# Mutating a minibinder against heat shock protein beta-11

A tyrosine on a target loop sits at the heart of this site on heat shock protein beta-11 from termites (Termitoidae), beside a patch of aromatic and other nonpolar side chains.

Target sequence: MGEVEELALESRGCVVSYSSSSCGSYDECSKIIDGQRNTYWCTTGLYPQVFILTFPNPVIISSVKIRSYFVRLISLEKSSAESPQRFEYVCETELDVTDHCHQVESLHEAKFIARHLRFTIKSGYDHICAVYRVEVHGVQNKSGGDEIRDDETDIPESVGLVTTPKRQAGRN

The starting minibinder, 67 residues long: GPLKLRVRIKNIEDASKTILRKLEQIAFFAIIAFLYDDDDDDDDDDYRENYVKLDGKEYVISVEKLQ

Modelled complex:
Amino acid sequence: MGEVEELALESRGCVVSYSSSSCGSYDECSKIIDGQRNTYWCTTGLYPQVFILTFPNPVIISSVKIRSYFVRLISLEKSSAESPQRFEYVCETELDVTDHCHQVESLHEAKFIARHLRFTIKSGYDHICAVYRVEVHGVQNKSGGDEIRDDETDIPESVGLVTTPKRQAGRN
Amino acid sequence: GPLKLRVRIKNIEDASKTILRKLEQIAFFAIIAFLYDDDDDDDDDDYRENYVKLDGKEYVISVEKLQ
Repeated sequence: MGEVEELALESRGCVVSYSSSSCGSYDECSKIIDGQRNTYWCTTGLYPQVFILTFPNPVIISSVKIRSYFVRLISLEKSSAESPQRFEYVCETELDVTDHCHQVESLHEAKFIARHLRFTIKSGYDHICAVYRVEVHGVQNKSGGDEIRDDETDIPESVGLVTTPKRQAGRN
Repeated sequence: GPLKLRVRIKNIEDASKTILRKLEQIAFFAIIAFLYDDDDDDDDDDYRENYVKLDGKEYVISVEKLQ
């Protein structure tokens, strides 16, 4: 069992495998996992707005925290499937409005296993809202048999999941 | 003295009212991002640009700290 560490970072292989809208370039939503507090993703269309974080391998998550502005109702779902499908409910949180500072909220603080996390912003305090960072803490699941290299090659599977284009509206 | 910021949005000559309204909200998000820059001992944090694309056109929102 390894140490608890921040898992939702591009430097750790986490990707945004889907986002429902963006106010910038194609990969603007990835700014919420670049490790910076001064970058952000904002919505540009109607609620609900969705993004999916995908880890290179299943992880044991112990906490999920969000830094945002004007988010009101947000739900969290999990999946351990190979691709970002078959999501299960985890929790739903209503954030308080803030004035000139980040909303900082712990969405979940109990352990679960996941490879994909789907965040659904169901409503906000204005027509658009922003997410500055998502912090996921937990442990890499290294002792599972799904990474054994006997007669199979499993490494390309995680790369293949990242290449799935899920920028279309309404798929979550 | 109190913190003073200058915010400018470039390339807005032909922007619709709907686009301008979105840009104003995004400028507010950029101000919030600027306030959360944790590198307090780096003078390079007095100016920041944010690139925003709406409906295929790119806009630039700049935030600058004033003395």

All structures and effects on binding described here were computed, and none was measured at the bench.

That tyrosine is target Y40. In the starting model, the binder laid its first helix across it, while its second strand ran past target C23 and G24.

## I26R

Binder I26, on the helix, rested against target C42. The I26R mutant's predicted affinity sank below that of the starting design. The model could not place the mutant with confidence, so there were no new contacts to read. A long, charged arginine probably suited this nonpolar contact poorly.

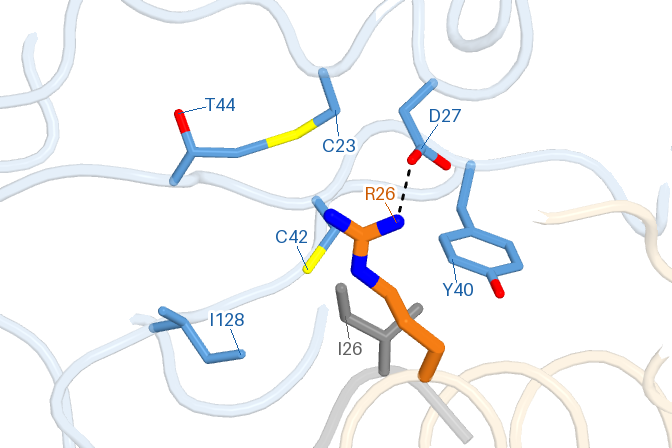
I26R near target C23, D27, Y40, C42, T44 and I128, with the old side chain gray, the new one orange and target residues blue. Dashes in these pictures mark polar contacts in a single prediction; the text goes by what most predictions agree on, which may be fewer bonds.

## D37E

Binder D37, in the loop after the helix, only grazed target N38. With D37E, predicted binding weakened, and the starting design stayed. No reliable pose emerged, and the contacts do not explain why lengthening the acid by one carbon mattered.

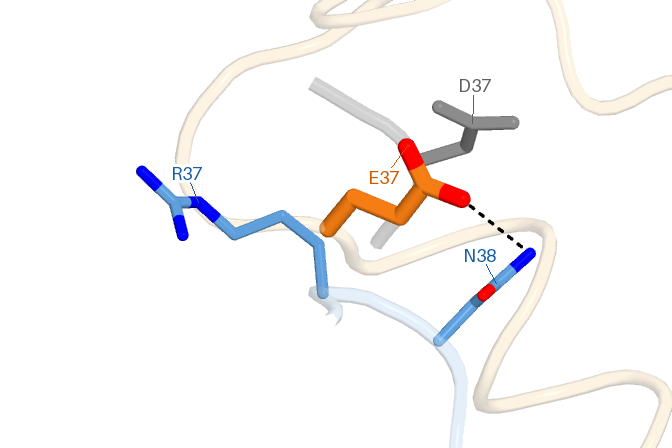
D37E with target R37 and N38.

## A33L

The small helix residue A33 was tucked against target N38, Y40 and Y132. By the model's reckoning, A33L was a far weaker binder than the starting design. Its placement was uncertain, but leucine likely needed more room than these neighbors allowed.

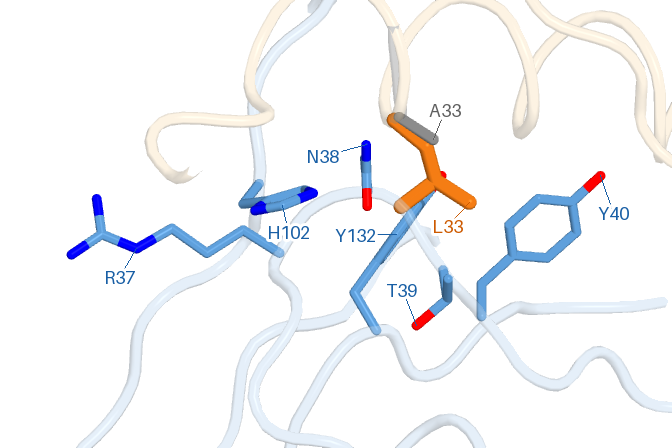
A33L overlaid on the earlier pose, with target R37, N38, T39, Y40, H102 and Y132.

## D37R

This mutation reversed the charge of binder D37, at the edge of target N38. The mutant's predicted affinity rose far above that of the starting design, making it the current lead.

The arginine still only brushed N38, although binder I32 gained contact with target Y69. One plausible reason is longer-range electrostatics: position 37 begins a long run of aspartates, and the target is acidic overall, so reducing the loop's negative charge may have eased repulsion.

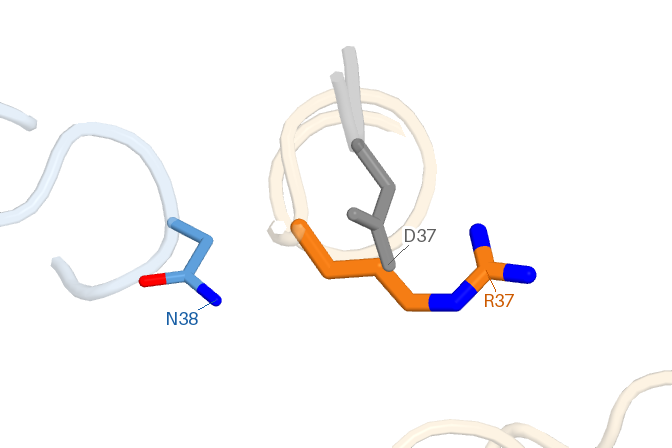
D37R with target N38.

## Q25R

On the helix, binder Q25 hydrogen-bonded to target D126 and leaned on I128. With Q25R, modelled binding improved, and the mutation joined D37R in the current lead.

Arginine lay against both target residues and formed a salt bridge with D126, while binder I26 picked up target C23. The gain probably came from turning a neutral hydrogen bond into a charge pair without giving up the nonpolar contact.

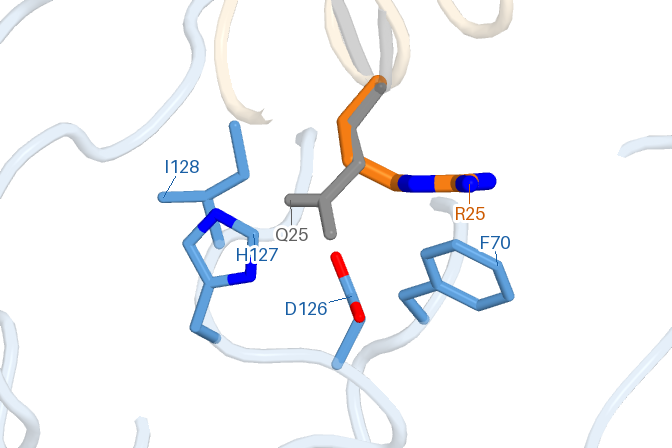
Q25R with target F70, D126, H127 and I128.

## Y36W

Binder Y36, at the helix's end, contacted target R37, C101 and H102 and hydrogen-bonded to the H102 backbone. The model judged Y36W a far weaker binder than the current lead.

Tryptophan touched target R37, R67 and H102 but lost C101 and the hydrogen bond. The larger ring apparently could not make up for a well-placed polar contact.

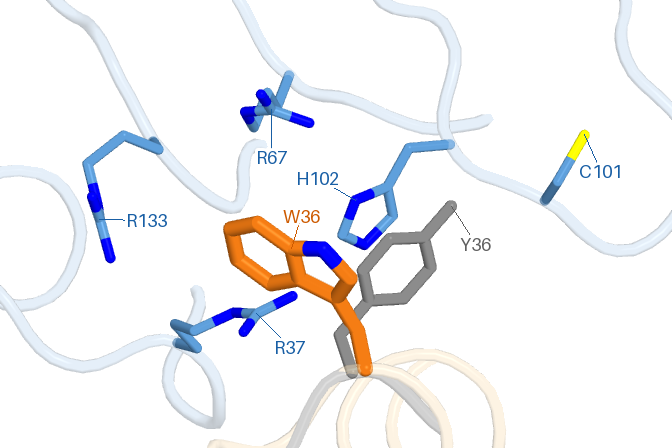
Y36W with target R37, R67, C101, H102 and R133.

## F28R

The helix residue F28 lay against target Y69 and H100. The F28R mutant's computed affinity stayed about level with the current lead, and the mutation was not kept. Arginine retained Y69 and let go of H100, suggesting that this position did not depend on an aromatic ring.

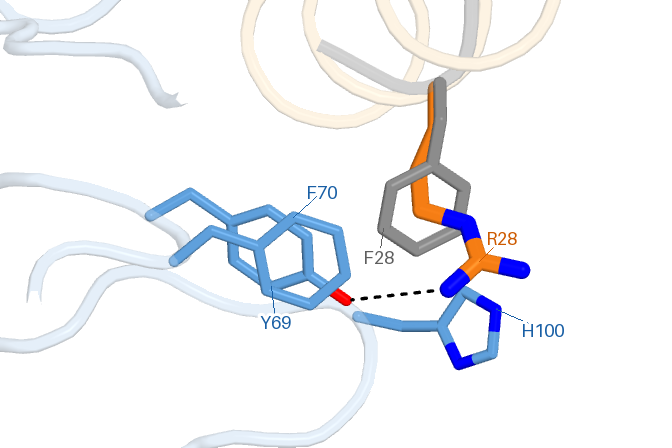
F28R with target Y69, F70 and H100.

## A30L

In the current lead, binder A30 made only glancing contact with target Y40 from the helix. With A30L, predicted binding weakened sharply, and the model settled on no dependable pose. A light contact need not mean spare room, and leucine may have crowded the tyrosine.

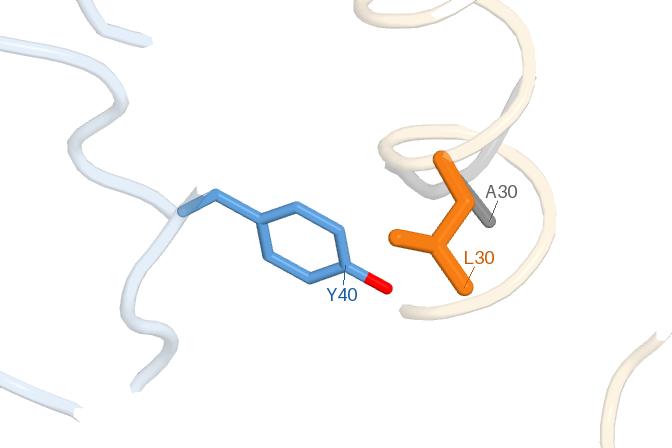
A30L overlaid on the earlier pose, with target Y40.

## F28Y

This mutation added a hydroxyl to binder F28, the ring beside target Y69 and H100. By the model's estimate, F28Y bound about as well as the current lead, which kept its phenylalanine. Tyrosine merely skimmed H100. Since both replacements shed contacts at little apparent cost, position 28 probably contributed little.

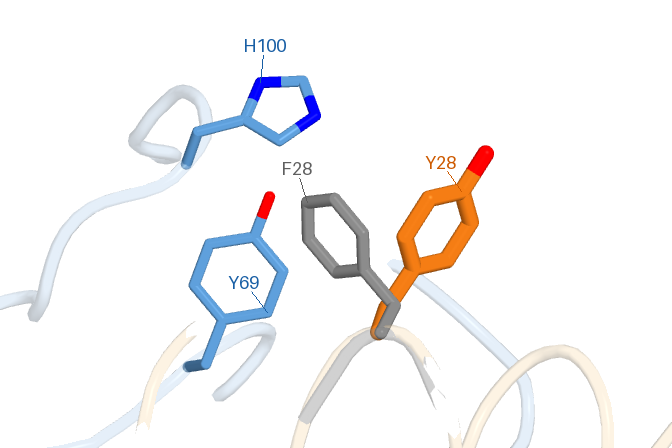
F28Y with target Y69 and H100.

## F29K

Binder F29 reached from the helix in among target Y40, C42, Y69, F70, I128, C129 and A130, with a backbone hydrogen bond to Y132. The F29K mutant's predicted affinity fell far below the current lead. No trustworthy pose was found. Burying a charged amine among these largely nonpolar residues would likely cost it its water shell with little in return.

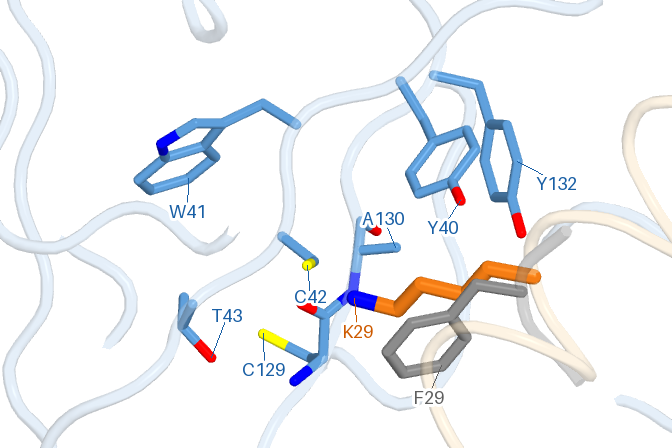
F29K overlaid on the earlier pose, with target Y40, W41, C42, T43, C129, A130 and Y132.

## I32Y

One helical turn along, binder I32 sat against target H100 and Y132. With I32Y, computed binding weakened greatly.

Tyrosine touched target Y69 and H100 and hydrogen-bonded to Y69, but left Y132. Binder F28 lost both its partners and binder I26 lost target C23, although binder D38 gained a salt bridge to target R37. The bulky ring probably shifted the helix, costing more than the new polar contacts supplied.

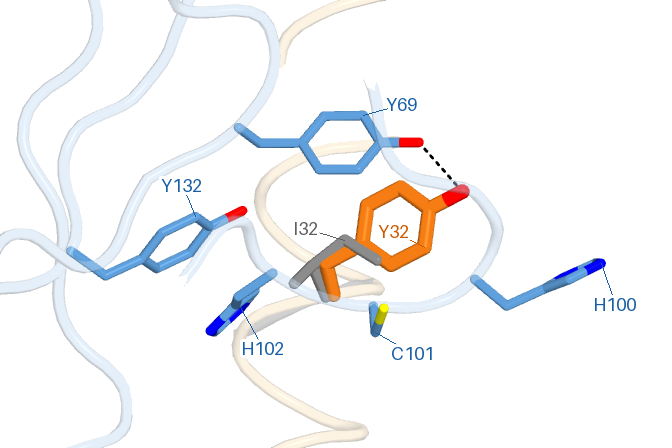
I32Y with target Y69, H100, C101, H102 and Y132.

## N50Y

On the binder's second strand, N50 touched target Y40 and hydrogen-bonded to it. The model rated N50Y a much weaker binder than the current lead.

The new ring still met Y40, but the hydrogen bond was gone. Binder R25 and I26 also lost packing against target D126 and I128, respectively, though other contacts appeared. Both the missing bond and the added bulk may have contributed.

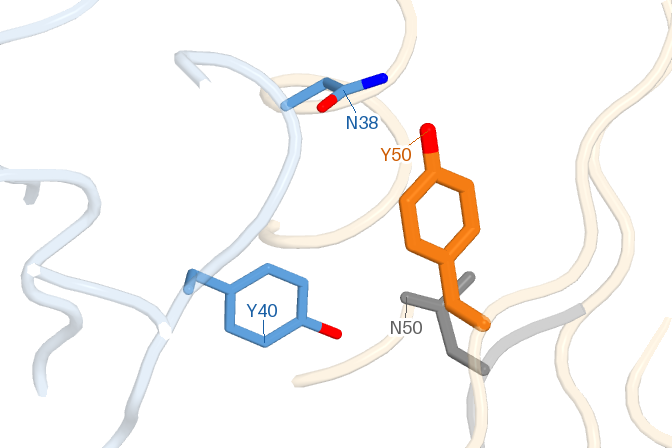
N50Y with target N38 and Y40.

## F29M

Here a flexible, nonpolar methionine replaced binder F29 in the pocket around target Y40, F70 and I128. The mutant's expected affinity dropped far below the current lead.

Methionine kept the backbone hydrogen bond and most pocket contacts, but missed Y40. Binder K22 also lost its hydrogen bond to target T44, and binder V52 came away from target C23. Taken with F29K, this suggests that the pocket needed the ring's size and flat shape as well as its hydrophobicity.

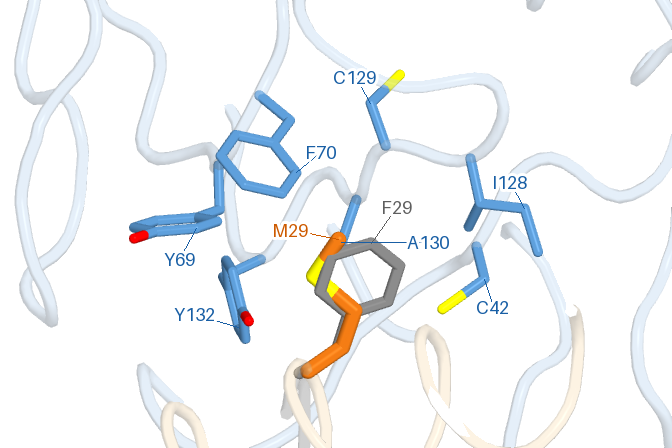
F29M with target C42, Y69, F70, I128, C129, A130 and Y132.

## R25E

Binder R25 paired with target D126 and rested on I128. With R25E, predicted binding fell steeply, and the pose became uncertain. Glutamate would have faced another acid. The order at this position, arginine over glutamine over glutamate, fits an electrostatic preference set by D126.

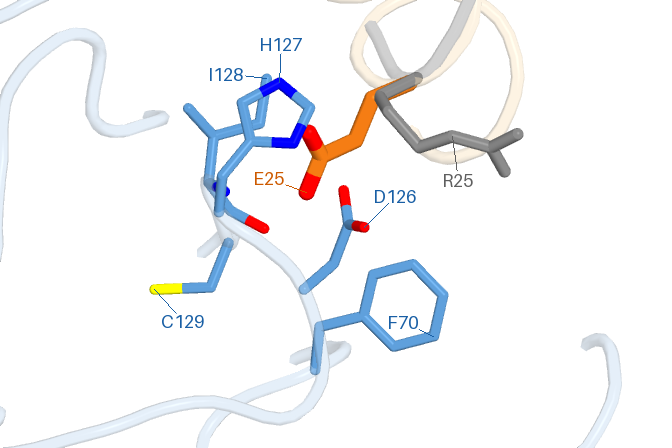
R25E overlaid on the earlier pose, with target F70, D126, H127, I128 and C129.

## R37E

The binder's loop arginine, R37, was only just within reach of target N38. According to the model, R37E was a far weaker binder than the current lead, even though glutamate formed a hydrogen bond to N38. Both acids fared much worse than arginine here, so charge probably mattered more than direct contact.

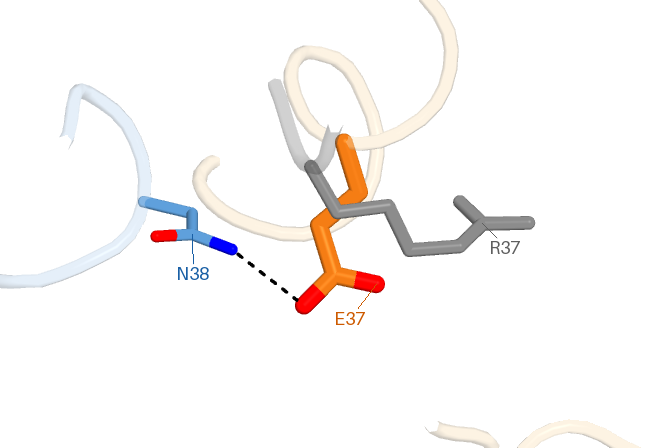
R37E with target N38.

## D38Y

Next along the loop, binder D38 lightly touched target Q36. The D38Y mutant's predicted affinity sank below the current lead. Tyrosine found no consistent partner on the target. The aspartate had paired with target R37 in some models, including the starting one, so losing that option may explain the result.

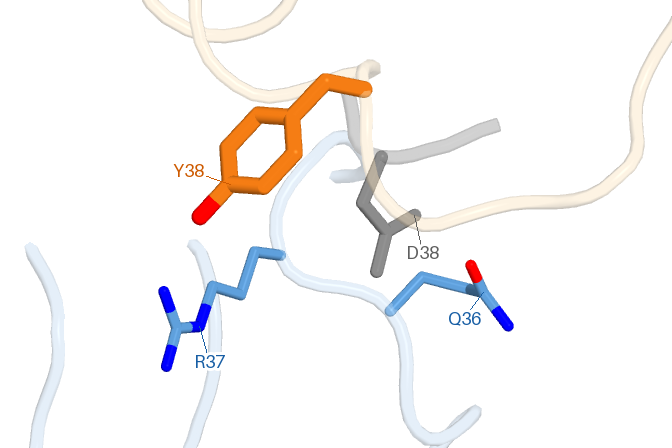
D38Y with target Q36 and R37.

## N50D

This mutation swapped binder N50, the strand's hydrogen-bond partner for target Y40, for an acid of similar size. With N50D, modelled binding improved, and the mutant became the current lead.

Aspartate kept both the packing and the hydrogen bond. Binder I26 traded target C23 for Y40, binder R48 hydrogen-bonded to the target N38 backbone, and binder K53 met target G24. A carboxylate may accept a stronger hydrogen bond from tyrosine, without the bulk that N50Y introduced.

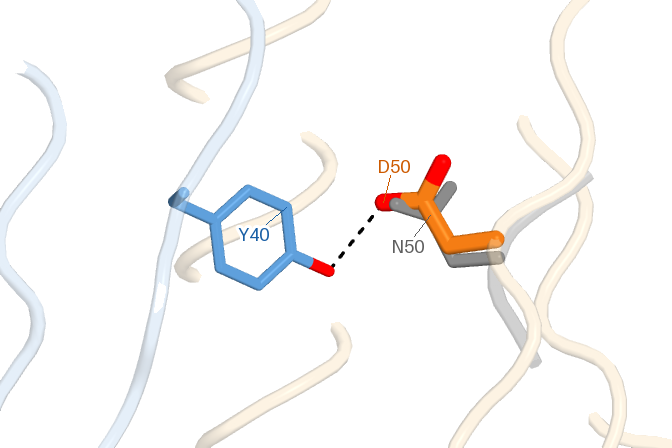
N50D with target Y40.

## The resulting design

The best design overall carried Q25R/D37R/N50D. It was predicted to bind far better than the starting design, and its interface was modelled with confidence.

Final sequence: GPLKLRVRIKNIEDASKTILRKLERIAFFAIIAFLYRDDDDDDDDDYREDYVKLDGKEYVISVEKLQ

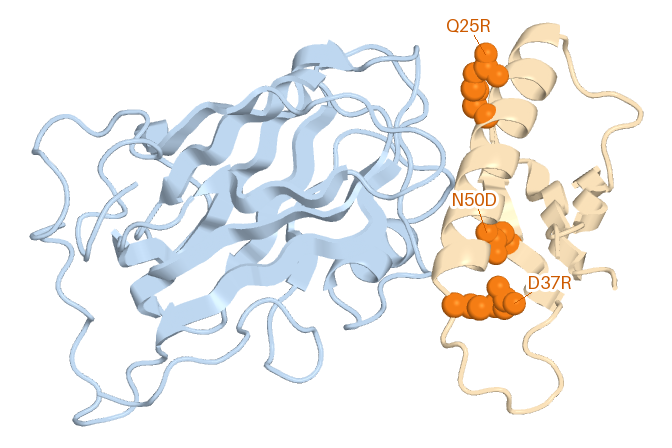
The whole final complex, with the target pale blue, the binder pale orange and the Q25R/D37R/N50D side chains as orange spheres.

## What this target wants from a binder

The predictions favor a helix anchored by phenylalanine at binder position 29, filling the pocket beside target Y40. Around it they favor isoleucine at 26 and 32, alanine at 30 and 33, and a tyrosine at 36 that can bond to the target H102 backbone. Binder position 28 was more forgiving, accepting arginine or tyrosine.

Among the polar positions, they favor arginine at 25 opposite target D126, a compact hydrogen-bond acceptor such as aspartate at 50 facing target Y40, and arginine at loop position 37 with aspartate kept at 38.

They argue against positive charge at binder positions 26 and 29, methionine in place of the anchor ring, acids at 25 and 37, and bulkier side chains at 30, 32, 33, 36 and 50.